Reshaping a minibinder against HmoA, swap by swap

An arginine sits on a helix of the heme-degrading monooxygenase HmoA from Bosea sp. OK403, placing a positive charge between two hydrophobic patches. This surface is the target of a 79-residue minibinder with three helices.

Target sequence: MIVTVLRSRLKPGVQDEYGPAAQRMSERARTMPGYVSHKGFVADDGERVTIVEFETEEALNQWRVDIEHREAKKRGFENFYSEFKYQICSVIRARAWLAKAPPGKAG

Starting binder: MSREEELRRQLRREAREAMRFLRRMIRVAEEGGNEAKKKYLKDALKEVESIYSRATREDVKFDEEELQKGLRIVNYFMH

Co-folded model of the target and the binder:
Amino acid sequence: MIVTVLRSRLKPGVQDEYGPAAQRMSERARTMPGYVSHKGFVADDGERVTIVEFETEEALNQWRVDIEHREAKKRGFENFYSEFKYQICSVIRARAWLAKAPPGKAG
Amino acid sequence: MSREEELRRQLRREAREAMRFLRRMIRVAEEGGNEAKKKYLKDALKEVESIYSRATREDVKFDEEELQKGLRIVNYFMH
């Protein structure tokens, strides 16, 4: 499992344009072999984090060189980002847990 | 060291890393028989090699704007 962490800030005035562009890349990533997940977060101070997961480094590398993704990255660096930091991480250990849903009525 | 010198060192380092990555992905495309992907990766490699060559020449001056542009182009392959 490979996890990428993109930390970024946007230029002023581009949020309405950025949202749809980010959604399009989330949809494209879902079509890639070895895709696991793609999710974005916004912190209270405006910093954005996008976490993308792929089964293997080879699968991630195909995403990194994907033509549509490359064009979106070019648009991002030219038009959207004022800051950018990117990390590619291997997963040493993982566990998932879901809380049991409460009964179907409040109370 | 000036900010321009720091950015220039960063650009040289990151362009070299990007060239290594692109060469690897070109080999993968060759082994997979994907000629269209091979061609666009080779074009990308030429662009990064041009940036690297200019960043390594001592007789070429870069202002910060040119260095930032080079770093953006190299970063097309970082994520």

The arginine is target R70, with target V65 and I67 on one side and target F77, F84 and Y86 on the other. Each round makes one or more swaps in the baseline, the best binder so far. All structures and outcomes here come from computation, not from measurement.

1. F21H changes a helix 1 residue of the binder whose ring rests on target N61, R64 and V65. The predicted effect on binding is strongly negative. The variant has no reliable bound position, so its contacts cannot be read. Histidine is aromatic but more polar, and probably covers this patch poorly. F21 stays.

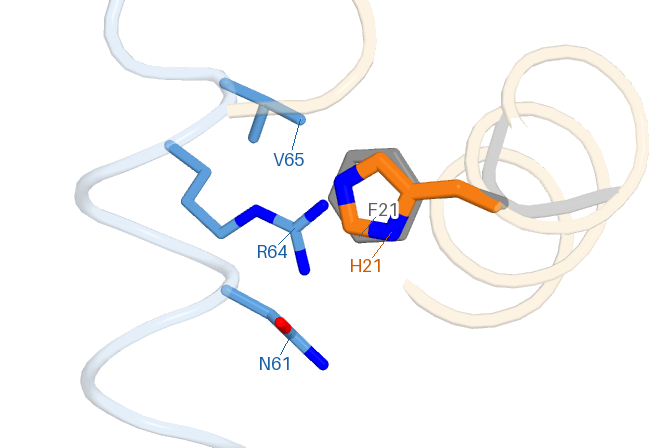
F21H overlaid on the earlier pose, with the old side chain in gray, the new one in orange and target N61, R64 and V65 in blue. The close-ups each come from a single predicted structure, whose polar contacts are dashed; the discussion ignores those that don't recur across predictions.

2. F21L replaces the same ring, over target N61, R64 and V65, with a branched aliphatic chain. Against the baseline, predicted binding is worse. Leucine reaches the same residues, while a few contacts change elsewhere. Hydrophobicity alone seems insufficient, perhaps because a ring covers more surface. The swap is dropped.

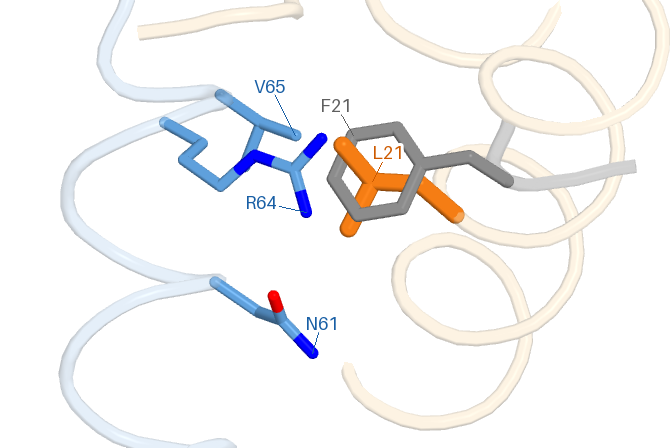
F21L beside target N61, R64 and V65.

3. H79V alters the binder's last residue, which lies against target K73, F77, F84 and Y86. For this swap, the computed binding verdict is favorable. Valine keeps the aromatic neighbors, reaches target L6 and makes a backbone hydrogen bond with target K73, although binder M78 loses its bond to target Y86. A compact nonpolar group probably suits this hydrophobic cluster. H79V joins the baseline.

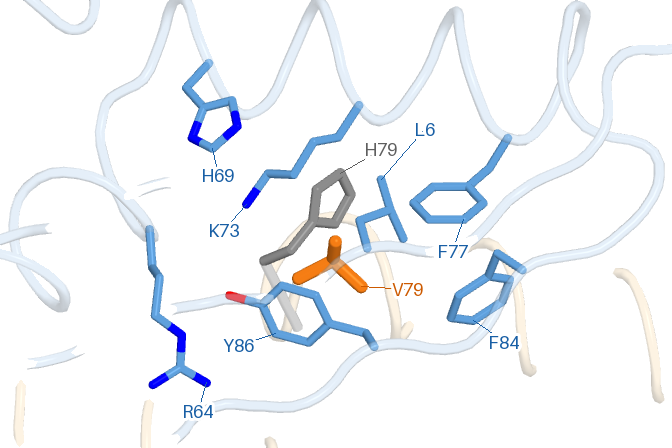
H79V among target L6, K73, F77, F84 and Y86.

4. F21Q puts an amide in place of the binder ring that covers target N61, R64 and V65. Its modelled effect on binding is strongly negative. As with histidine, no trustworthy arrangement emerges, again suggesting that the patch needs nonpolar cover. F21 is retained.

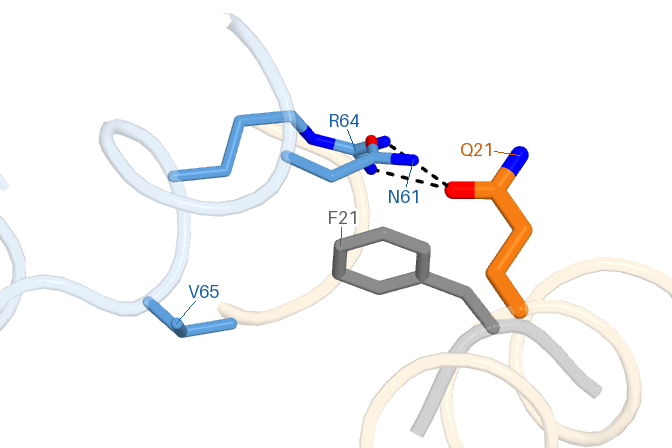
F21Q near target N61, R64 and V65.

5. F77N acts on the binder's own F77, in helix 3, which leans on target R70. Relative to the baseline, predicted binding is better. Asparagine hydrogen-bonds to that arginine, while binder Y76 loses a hydrogen bond to target E78. The arginine's charged tip donates hydrogen bonds, so an acceptor may serve it better than a ring here. F77N is carried forward.

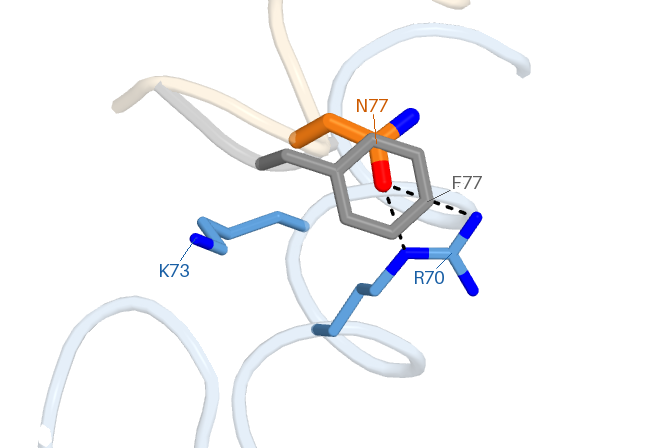
F77N with target R70 and K73.

6. Y40D/M78L changes binder Y40 in helix 2, which touches target I67 and hydrogen-bonds to R70, and binder M78 in helix 3, which makes a backbone hydrogen bond with target R64. Looking at the pair, the predicted verdict is favorable. D40 stays against target I67 and forms a salt bridge with R70, as binder E47 gives up its own. L78 preserves the backbone bond. The new charge pair is a plausible cause, but neither swap is tested alone. Both enter the baseline.

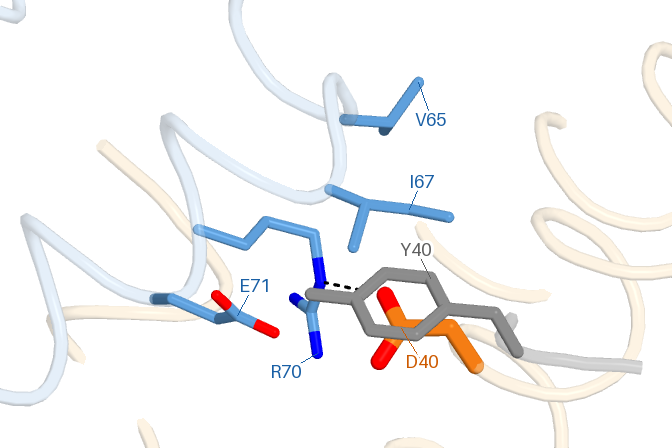
Y40D with target V65, I67, R70 and E71.

7. M25L/L78V replaces binder M25, which sits on target N61 and V65 from helix 1, and binder L78, with its backbone bond to target R64. The expected effect on binding is strongly negative. Both new residues keep those contacts, and only the touch of binder L41 on target R70 disappears. The contacts do not explain so large a drop or single out either swap. Neither is kept.

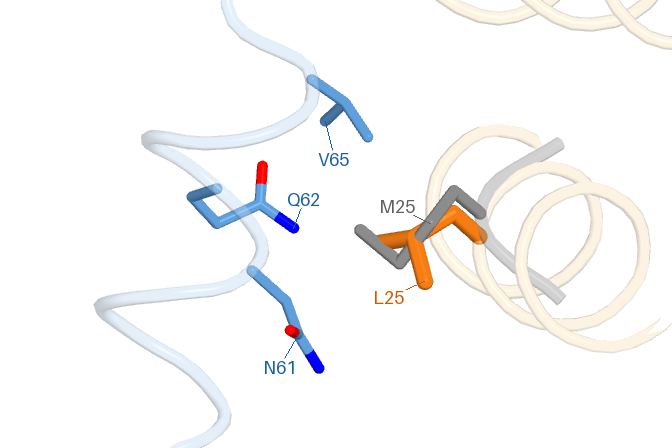
M25L beside target N61, Q62 and V65.

8. A44W enlarges a helix 2 residue of the binder that only grazes target R70. Predicted binding is about equivalent to the baseline. Tryptophan lies on target V65 and R70, and the salt bridge to that arginine passes from binder D40 back to E47. Binder K37 also trades target Q62 for the V65 backbone as its hydrogen-bond partner. Gains and losses may cancel, and A44 remains.

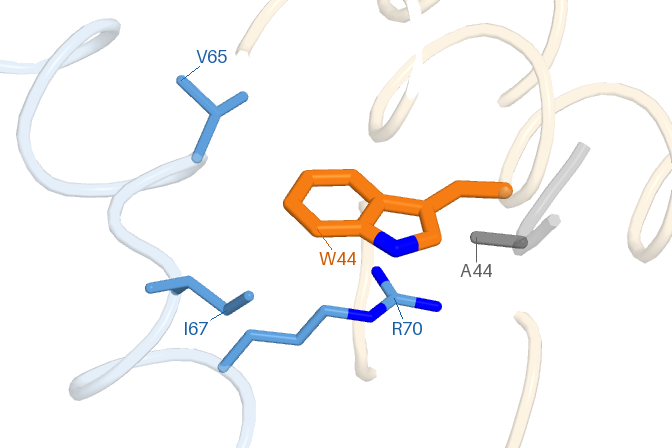
A44W with target V65, I67 and R70.

9. R24H changes a helix 1 residue of the binder that just brushes target E58 and N61. Here the computed binding verdict is neutral. Histidine makes no lasting contact, suggesting that this edge position contributes little either way. The baseline is unchanged.

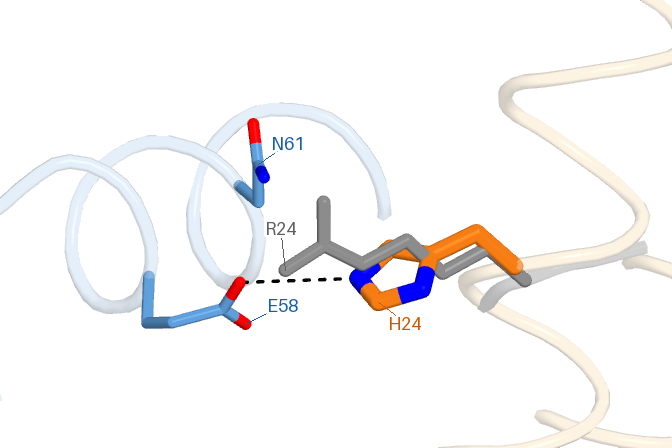
R24H near target E58 and N61.

10. G32A adds a methyl group at a binder helix 1 position with no stable target contact. The predicted effect on binding is neutral. Alanine finds no partner either. It generally favors helices more than glycine does, but no benefit shows here, and G32 stays.

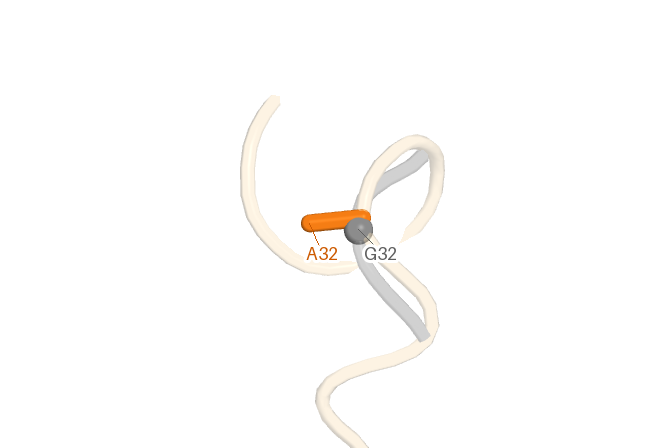
G32A, with no target residue near enough to draw.

11. A44K/N75E introduces charges at binder A44, which skims target R70, and binder N75 in helix 3, which rests on target F77 and F84. Compared with the baseline, modelled binding is far worse. K44 presses a positive charge close to the arginine, while E75 nearly loses touch with the aromatic rings. Repulsion, lost packing or both could be responsible. The pair is discarded.

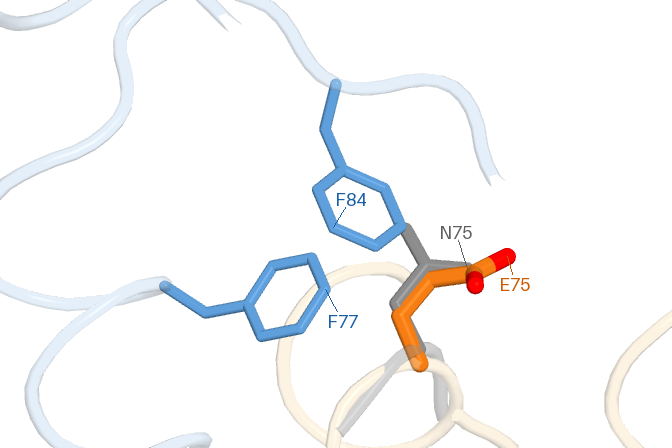
N75E beside target F77 and F84.

12. L22I/D40F alters binder L22 in helix 1, scarcely in reach of target R70, and binder D40, which touches target I67 and pairs with R70. For this combination, the predicted verdict is strongly unfavorable. The binder adopts a different pose, with F40 on target F77 and F84 and I22 making no steady contact. Losing the salt bridge may release the original arrangement, though L22I could contribute. Both are dropped.

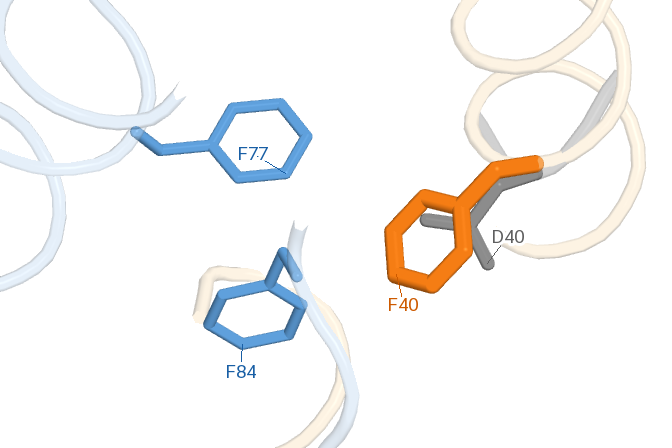
D40F with target F77 and F84, the earlier binder overlaid on the variant's pose.

13. L41E places an acid in binder helix 2 where leucine nestles against target V65 and R70. The computed effect on binding is strongly negative. E41 forms a salt bridge with target R64, but the pose shifts, and binder F21 and M25 both come off target V65. A new charge pair apparently cannot repay the disrupted hydrophobic packing. L41 stays.

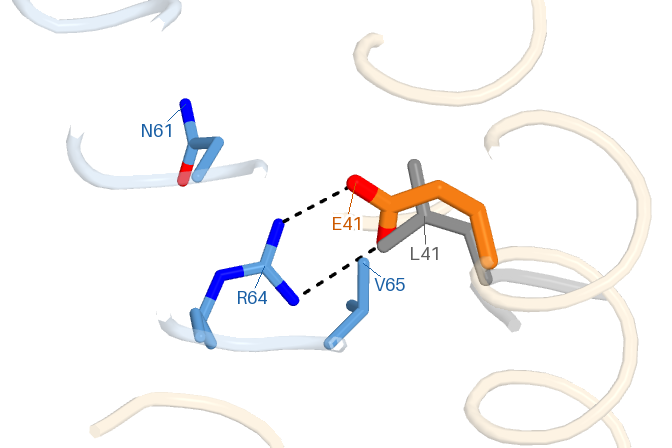
L41E with target N61, R64 and V65, the earlier binder overlaid on the variant's pose.

14. L22M revisits the binder leucine on the fringe of target R70. Against the baseline, expected binding is about the same. Methionine has no persistent target contact, so this position probably supplies little to the interface. The swap is not adopted.

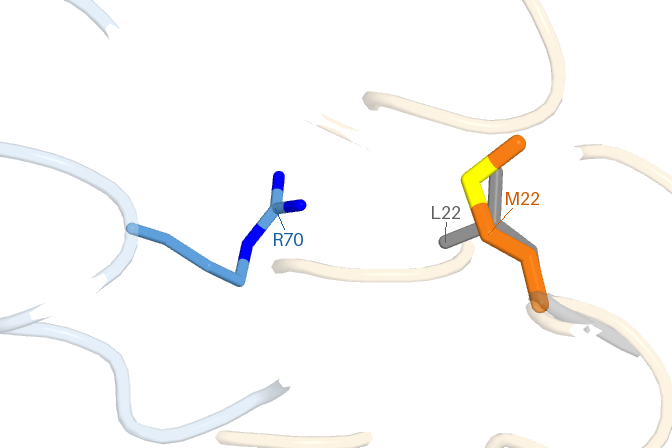
L22M near target R70.

15. D40S removes the charge from the binder residue that touches target I67 and bridges to R70. Looking at D40S, the predicted binding verdict is unfavorable. Serine still hydrogen-bonds to the arginine but loses the salt bridge and the isoleucine contact. A small neutral group seems only a partial substitute, and D40 is retained.

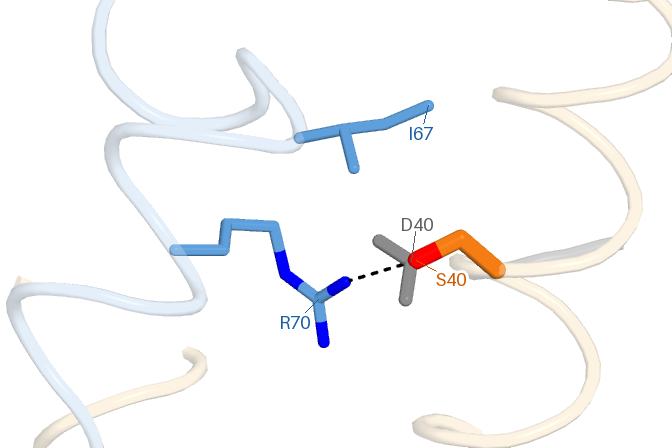
D40S beside target I67 and R70.

16. A44L/Y76E changes binder A44, at the edge of target R70, and binder Y76 in helix 3, which spans target K73, K74 and F77. The modelled effect on binding is strongly negative. L44 settles on the arginine. E76 touches target K74 and makes a backbone bond with K73, but leaves target F77 and sits near the like charge of target E78. Since position 44 tolerates tryptophan, Y76E is the likelier cause, though it is not isolated. Neither is kept.

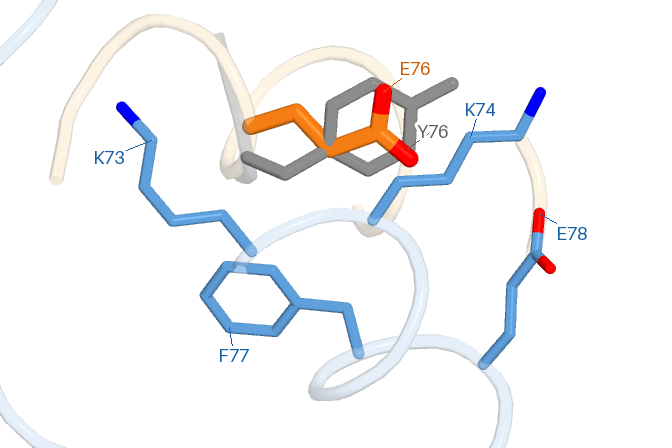
Y76E among target K73, K74, F77 and E78.

17. F21S trades the binder ring on target N61, R64 and V65 for a small hydroxyl side chain. Predicted binding is worse than the baseline. Serine hydrogen-bonds to target R64, which probably cannot replace the lost packing. The penalty is smaller than for histidine or glutamine, but those swaps are made in earlier baselines, and the contacts do not settle why. F21 remains.

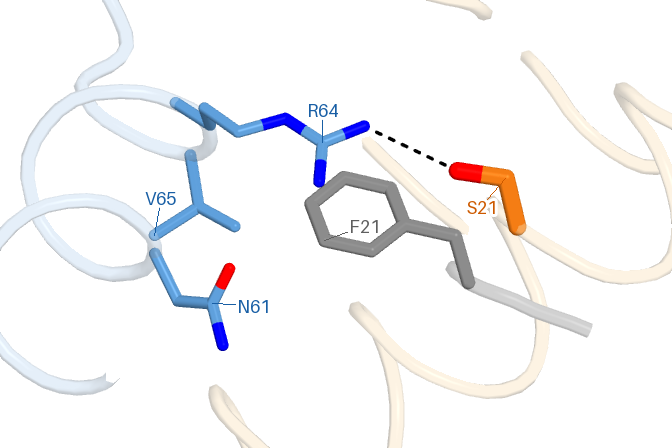
F21S with target N61, R64 and V65.

The best design overall is the baseline from round 6, carrying Y40D/F77N/M78L/H79V. It is predicted to bind far better than the starting binder, and its interface is modelled with confidence.

Final binder: MSREEELRRQLRREAREAMRFLRRMIRVAEEGGNEAKKKDLKDALKEVESIYSRATREDVKFDEEELQKGLRIVNYNLV

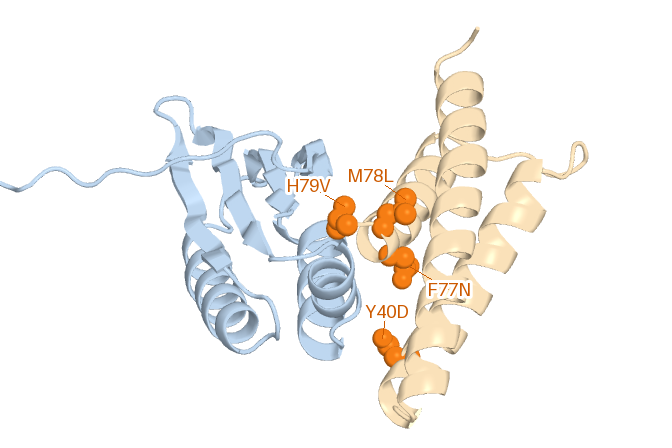
The whole final complex, with the target in pale blue, the binder in pale orange and the side chains that differ from the start as orange spheres.

The predictions favor a binder that covers both hydrophobic patches and offers polar partners to the arginine between them. Around target V65, binder F21, M25 and L41 provide the cover. Position 21 does best with a large nonpolar ring, and position 41 prefers leucine to an acid. At target R70, the favored partners are a carboxylate at binder position 40 and a hydrogen-bonding amide at 77. Around target F77, F84 and Y86, the predictions favor a compact hydrophobic residue at binder position 79, with binder N75 and Y76 alongside. The case for keeping those two, like that for binder M25 and L78, rests on paired swaps.

The predictions argue against smaller or polar residues at binder position 21 and against giving up hydrophobic packing for a new salt bridge. More tentatively, they disfavor like charges next to target R70 or E78. The single swaps tried at the peripheral binder positions 22, 24, 32 and 44 bring no predicted gain, even when a larger side chain adds contacts of its own.